The starting design is an 87-residue minibinder that rests its first and fourth helices, and the short loop at its end, against a JAB domain-containing protein from Sulfolobaceae.

Target sequence: MDNLKEKCGIICNNTFYELKNISRTEYEFICDPSDFYTTVKGKCSDDIQAIVHTHEESCEPSYKDIMSMKIWNIPWIIISKKCIKSILYLNGSILELDIHSLLSQELYHSLMKLLQ

Starting binder: MTTRERLVELGEEFVDMIEGLSPEDKEALKKAGKEAVMASPEEKAEKVGELAKVGAELVRKYPSPQVKRDVKYFVMVIAGNVGQLEN

All structures and outcomes here come from prediction, and none has been measured.

On the binder's first helix, Leu7, Leu10 and Phe14 gather around the target's Pro33. On the fourth, Tyr73, Met76 and Val77 meet the target's Phe36, while Asn81 hydrogen-bonds to the backbone of its Cys31. The binder's end loop lays Leu85 against the target's Ile30. Each round makes substitutions in the incumbent, the best binder so far.

What happens with Glu13Lys and Gly83Ala?

The predicted effect is strongly positive, and both are carried forward. Lys13 packs against the target's Ser34, which glutamate only grazed, and Ala83 puts a methyl group on the target's Met67. The binder also shifts, bringing its Leu10 onto the target's Asp32. Added packing and alanine's preference for helices may both help, though neither substitution is tested alone.

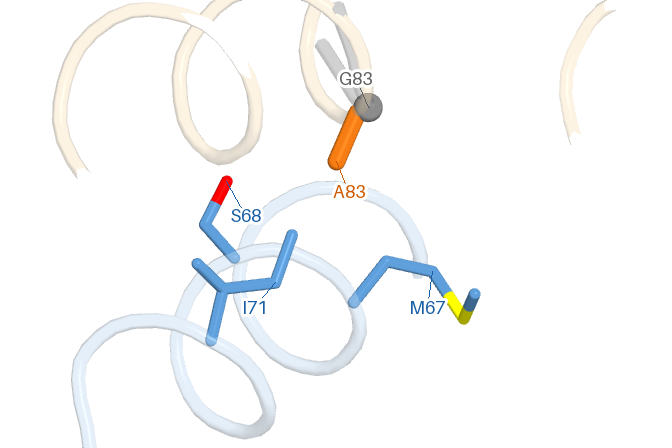
Gly83Ala near target Met67, Ser68 and Ile71, with the old binder laid onto the new pose, the old residue gray, the new one orange and target residues blue. Here and below, any dashes link polar atoms that lie close in one sampled model; only those that persist from model to model count as bonds in the text.

How do Thr3His, Met17Arg and Arg69Trp fare?

They score far below the incumbent. In the incumbent, Thr3 hydrogen-bonds to the backbone of target Arg24, Met17 lies across target Ser34, Tyr37 and Thr38, and Arg69 forms a salt bridge with target Asp47. Tryptophan cannot supply that charge pair, but the variant has no reliable placement to show which change matters most.

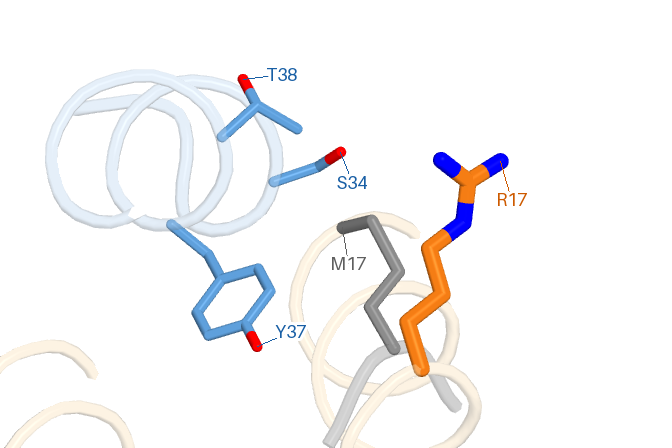
Met17Arg laid onto the earlier pose, beside target Ser34, Tyr37 and Thr38.

What about Met76Phe, Leu85Asn and Glu86Arg?

This variant is expected to be a much weaker binder, and its position on the target is uncertain. The original residues touch the target's Trp72, Ile30 and Glu28, respectively. Arginine would remove the like-charge pairing with target Glu28, but any benefit may be outweighed by offering a polar asparagine to the target's nonpolar Ile30.

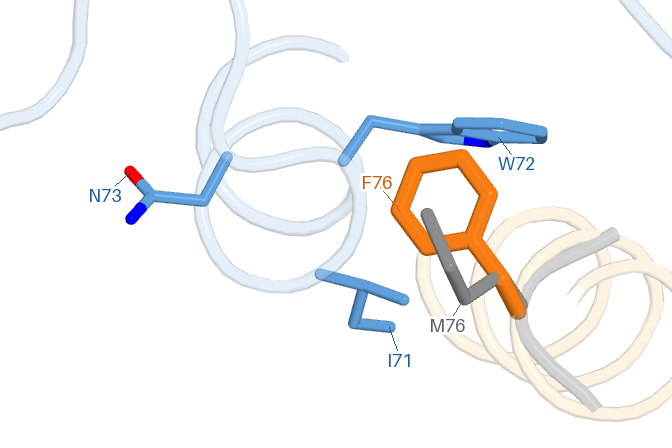
Met76Phe overlaid on the earlier pose, with target Ile71, Trp72 and Asn73.

And Leu85His on its own?

It is predicted to be highly deleterious. Leucine gives the binder's end loop a hydrophobic contact with the target's Ile30, and with histidine no dependable complex emerges. Since nothing else changes, position 85 evidently matters, probably because a flat, polar ring is a poor partner for an aliphatic side chain.

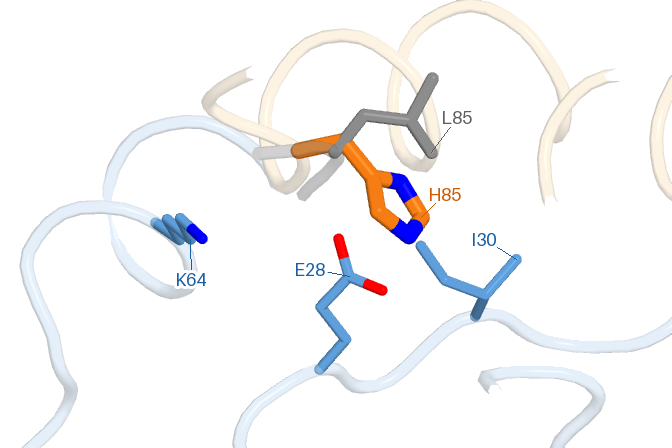
Leu85His set on the earlier pose, among target Glu28, Ile30 and Lys64.

What does Phe14Leu do?

Its predicted effect is strongly negative. The binder's Phe14 spans the target's Pro33, Phe36 and Tyr37, a cluster of rings well suited to an aromatic partner. The leucine variant cannot be placed with confidence, which suggests that this site needs the ring's size or shape as well as its hydrophobicity.

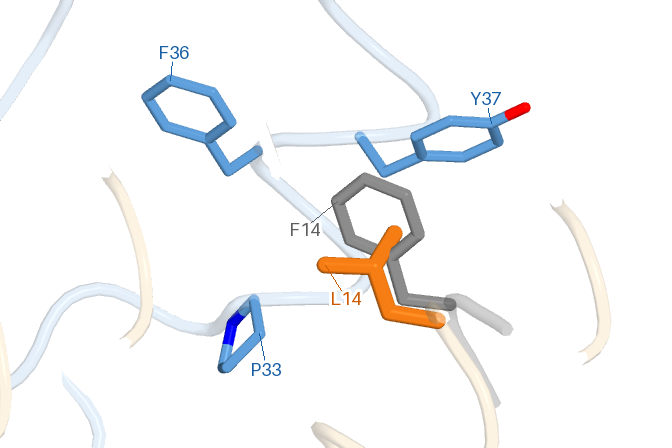
Phe14Leu with target Pro33, Phe36 and Tyr37.

How does Gln84Asn compare?

It scores below the incumbent. Gln84 hydrogen-bonds to the target's Asp65, Ser68 and Lys64 backbone, and packs against its Phe29. Asparagine makes backbone-mediated hydrogen bonds with target Phe29 and Lys64, but loses the packing and the bonds to Asp65 and Ser68. The same amide on a stalk one carbon shorter seems unable to reach them.

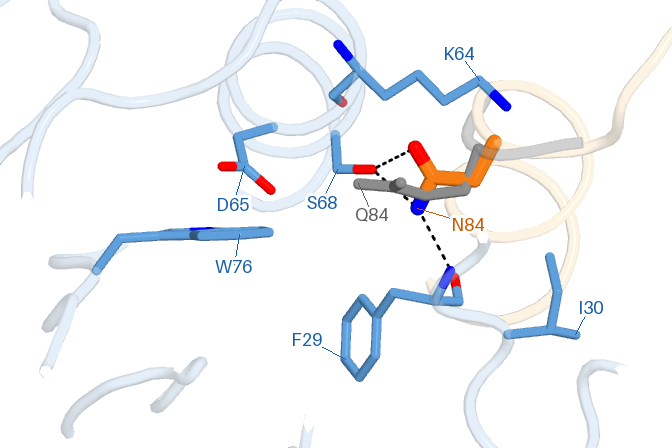
Gln84Asn amid target Phe29, Lys64, Asp65 and Ser68.

What comes of Leu10Tyr, Tyr73Leu and Met76Lys?

The set is predicted to be beneficial, and the variant becomes the incumbent. Tyr10 keeps the target's Ile22, Asp32 and Pro33 but leaves its Ser34. Leu73 stays on target Phe36 and Val40, exchanging contacts with Asp47 and Ile48 for one with Trp72. Lys76 still lies against that tryptophan and adds a hydrogen bond to it through the binder's backbone. Closer engagement of target Trp72 is a plausible reason, although the credit cannot be divided.

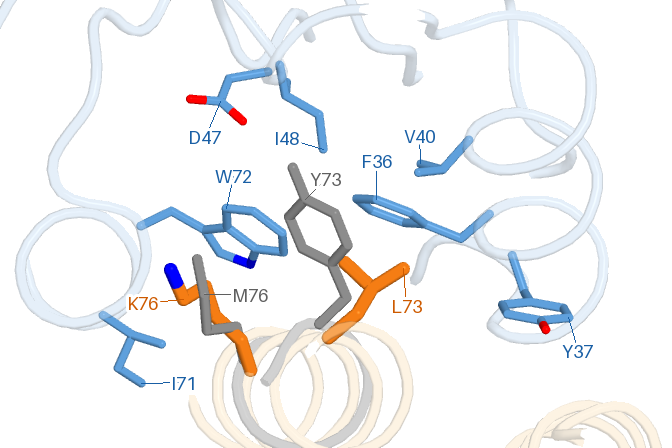
Tyr73Leu and Met76Lys with target Phe36, Val40, Asp47, Ile48 and Trp72.

Where do Arg6Tyr, Lys76Val and Glu86Asn leave the design?

It scores far below the incumbent. Tyr6 keeps touching the target's Arg24 but loses arginine's packing and hydrogen bond at target Ile22. Val76 meets target Trp72 without the backbone hydrogen bond, and Asn86 replaces a salt bridge to target Lys64 with a neutral hydrogen bond. Together these losses apparently outweigh the relief of like-charge contacts at binder positions 6 and 86.

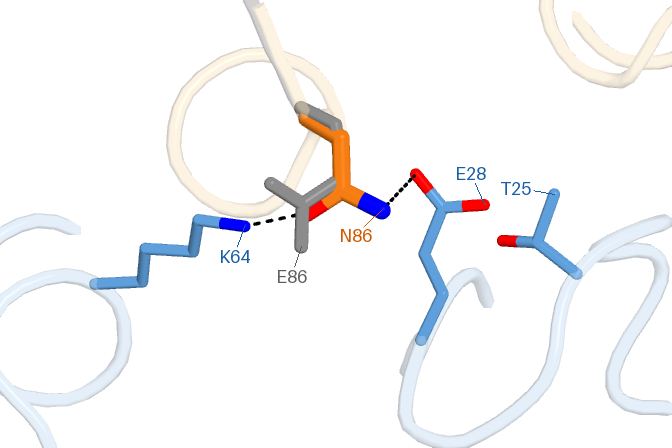
Glu86Asn beside target Thr25, Glu28 and Lys64.

What is the effect of Leu7Tyr?

The result is expected to be a far weaker binder. Tyrosine touches the same target residues as leucine, Ile22, Ile30 and Pro33, so its own contacts do not explain the drop. Elsewhere, the binder's Thr3, Arg6 and Leu73 lose their packing against target Ile30, Ile22 and Phe36, respectively. The larger ring may be wedging the surfaces apart.

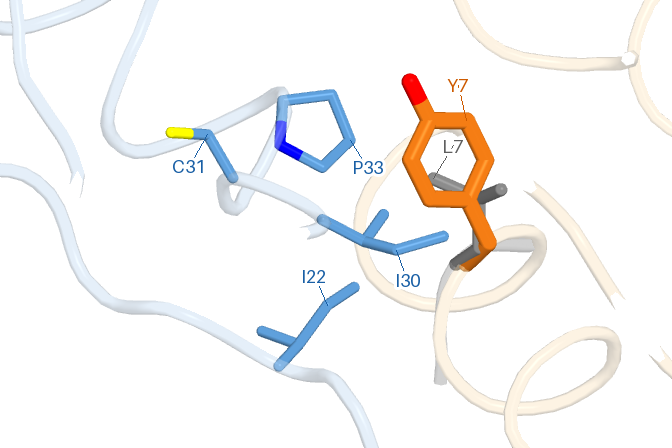
Leu7Tyr among target Ile22, Ile30, Cys31 and Pro33.

How does the design respond to Tyr10Val, Val77Arg and Glu86Lys?

The predicted effect is sharply negative, with no trustworthy model of the complex. The incumbent's Val77 sits among the target's Pro33, Phe36 and Trp72, an unlikely home for a long, charged arginine. Lys86 would also set a positive charge by the target's Lys64, and Val10 offers less surface than tyrosine. Any of these could contribute.

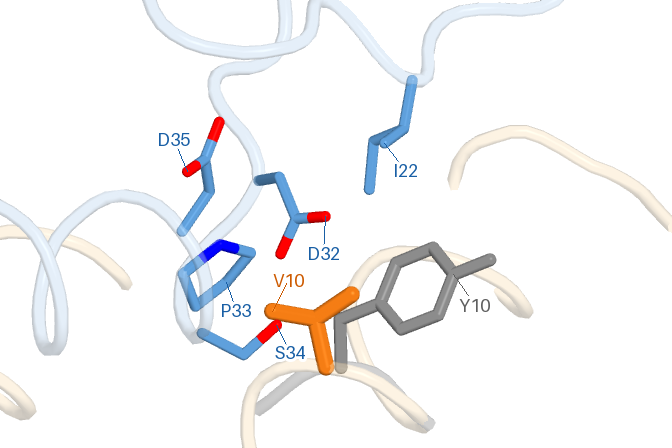
Tyr10Val placed on the earlier pose, near target Ile22, Asp32 and Pro33.

What if the substitutions are Leu73Lys, Val77Ser and Gln84Met?

They are predicted to be severely deleterious, and the binding geometry is left unresolved. Leu73 and Val77 both cover the target's Phe36 and Trp72, while Gln84 bonds to its Asp65 and Ser68. The likely trouble is a mismatch in both directions, with polar groups offered to a hydrophobic patch and a nonpolar one to hydrogen-bonding partners.

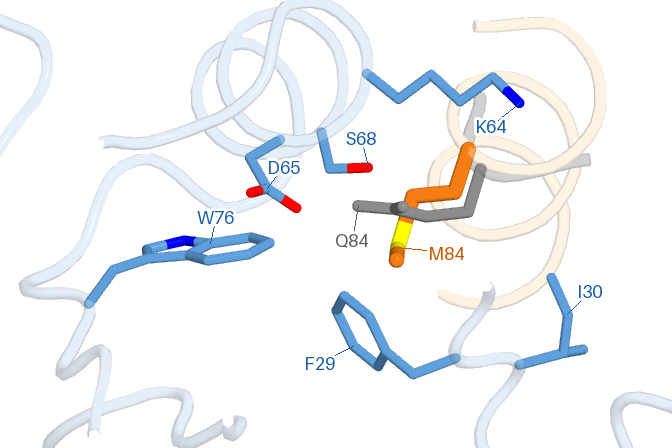
Gln84Met superimposed on the earlier pose, with target Phe29, Lys64, Asp65 and Ser68.

And Ala83Met, Gln84Tyr and Leu85Tyr, side by side in the chain?

This variant scores far below the incumbent and finds no convincing seat on the target. In the incumbent, Ala83 touches target Met67, Gln84 reaches target Asp65 and Ser68, and Leu85 covers target Ile30. Every replacement is larger, so crowding is a reasonable guess.

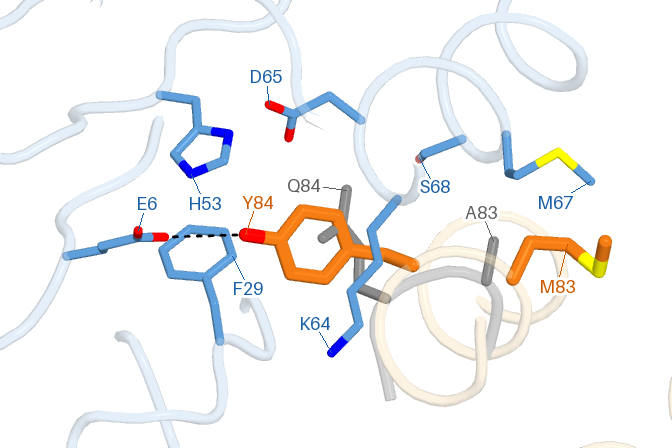
Gln84Tyr and Ala83Met near target Phe29, Lys64, Asp65, Met67 and Ser68.

How does Lys76Arg fare?

It is predicted to be neutral, so lysine stays. Arginine preserves the charge and the packing against target Trp72, hydrogen-bonds to that residue's backbone and also reaches target Ile71. Either long side chain seems able to lay its hydrocarbon portion along the tryptophan.

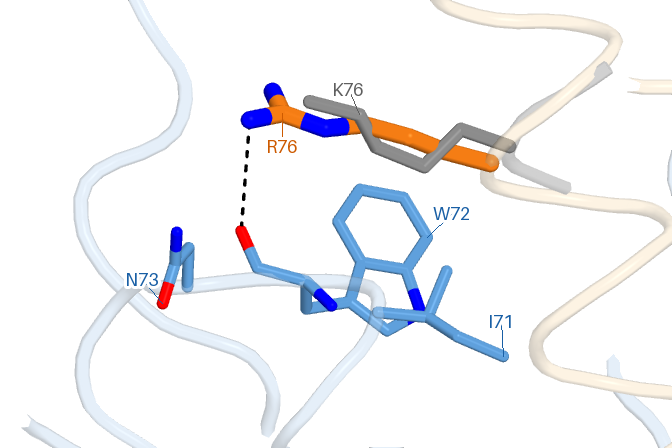
Lys76Arg beside target Ile71, Trp72 and Asn73.

What follows from Ile18Met with Leu73Phe?

The pair is expected to give a weaker binder. Binder residue 18 only brushes the target's Tyr37 in either form. Phe73 keeps target Val40 but loses leucine's contacts with Phe36 and Trp72. That points to a poorer fit of the rigid ring, though a role for position 18 is not excluded.

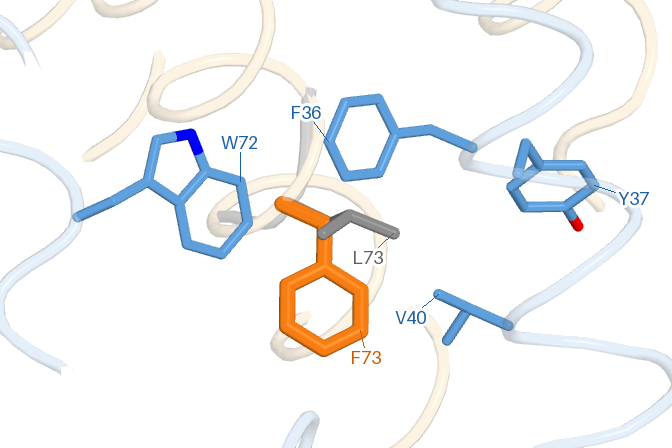
Leu73Phe with target Phe36, Tyr37, Val40 and Trp72.

What about Ile18Trp with Gln84Met?

The predicted effect is strongly negative, and the variant cannot be reliably positioned. Methionine lacks the amide through which Gln84 bonds to the target's Asp65 and Ser68, so the result fits the earlier decline with asparagine. A bulky tryptophan at binder position 18, on the fringe of the interface, may add its own cost.

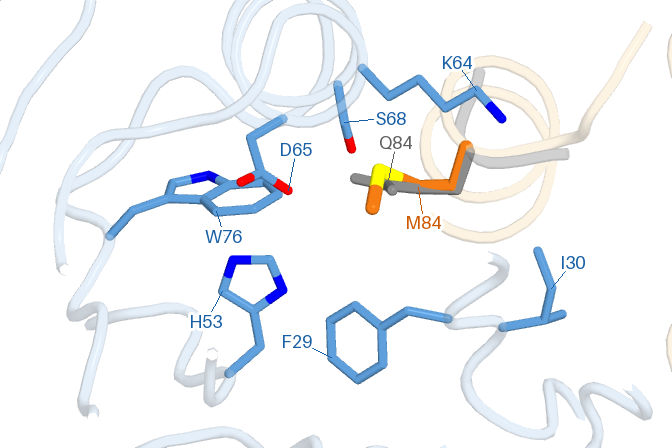
Gln84Met among target Phe29, Lys64, Asp65 and Ser68.

How do Tyr10Gln and Asn81Tyr compare with the incumbent?

They score about level with it and are not kept. Gln10 leaves the target's Ile22 but hydrogen-bonds to its Asp32 and touches its Ser34. Tyr81 gives up the hydrogen bond to the backbone of target Cys31 and packs more broadly, across target Phe29, Ile30, Cys31 and Phe36. Both exchanges may be harmless, or one may offset the other.

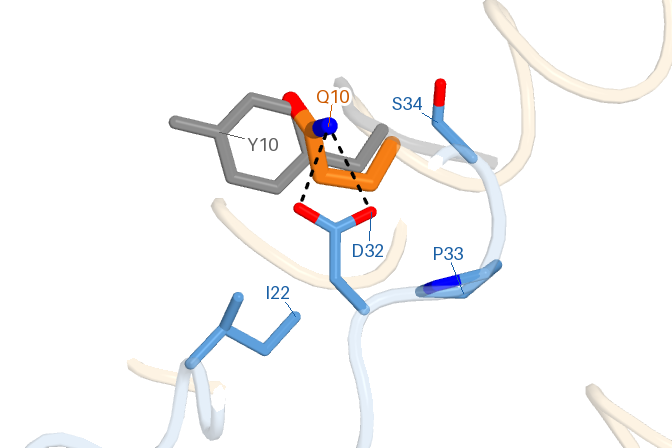
Tyr10Gln with target Ile22, Asp32, Pro33 and Ser34.

What do Lys13Thr, Gly80Gln and Leu85Asn bring?

They are predicted to be very deleterious, leaving no credible arrangement of the complex. The incumbent's Lys13 now scarcely reaches target Ser34, but Gly80 comes close enough to bond to target Ser68 through its backbone, so a glutamine may not fit. Asn85 again removes the leucine that covers target Ile30, a loss that could be enough by itself.

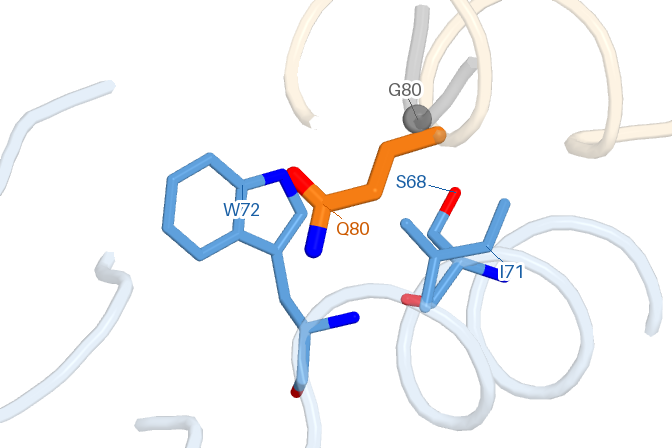
Gly80Gln laid onto the earlier pose, by target Ser68, Ile71 and Trp72.

What happens when Phe14Leu is paired with Gln84Val?

The variant is expected to be a much weaker binder, and how it would sit is unclear. Removing the ring that meets the target's Pro33 and Tyr37 is already costly alone. Valine, short and nonpolar, presumably compounds this by forgoing the hydrogen bonds to target Asp65 and Ser68.

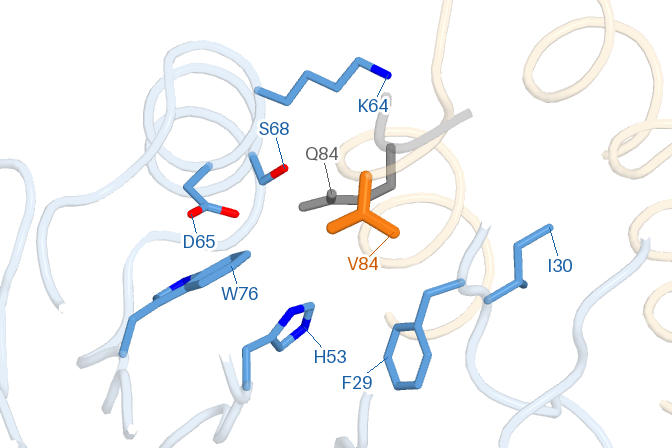
Gln84Val amid target Phe29, Lys64, Asp65 and Ser68.

What does Asp70Tyr do?

Its predicted effect is positive, and it is carried forward. Asp70 has a hydrogen bond to the target's Tyr37 and a salt bridge with its Lys41, whereas tyrosine simply packs against both. The binder's Arg69 gains a hydrogen bond to the backbone of target Asp46, while its Leu73 slips off target Phe36. Salt bridges must compete with water, so covering these side chains with a ring may be worth more than the charge pair.

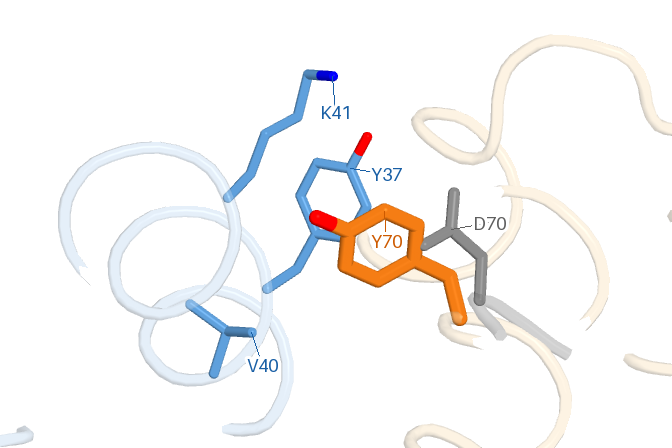
Asp70Tyr beside target Tyr37, Val40 and Lys41.

Which design ranks highest overall?

It is the one carrying Leu10Tyr, Glu13Lys, Asp70Tyr, Tyr73Leu, Met76Lys and Gly83Ala. It scores far above the start, and its interface is predicted with confidence.

Final binder: MTTRERLVEYGEKFVDMIEGLSPEDKEALKKAGKEAVMASPEEKAEKVGELAKVGAELVRKYPSPQVKRYVKLFVKVIAGNVAQLEN

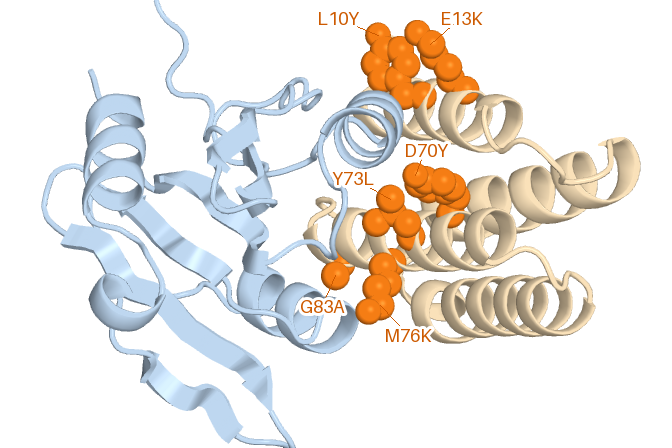
The whole final complex, with the target pale blue, the binder pale orange and the side chains that differ from the start as orange spheres.

So what does this target want from a binder?

The predictions favor closely fitted nonpolar side chains over the target's Ile22, Ile30, Pro33, Phe36, Tyr37 and Trp72. Single substitutions give the clearest evidence, preferring leucine at binder positions 7 and 85, phenylalanine at 14 and tyrosine at 70. Combined substitutions suggest, less firmly, aliphatic residues at 73 and 77, glycine at 80 and alanine at 83.

Among the binder's polar residues, the predictions favor Gln84, long enough to reach the target's Asp65 and Ser68. Lysine and arginine serve about equally at binder position 76, and positions 10 and 81 tolerate a joint exchange of packing and hydrogen bonds. They disfavor tyrosine's bulk at 7, loss of the ring at 14, a shorter or nonpolar side chain at 84 and a polar one at 85, and probably also charge at 73 or 77 and large residues at 80 or 83.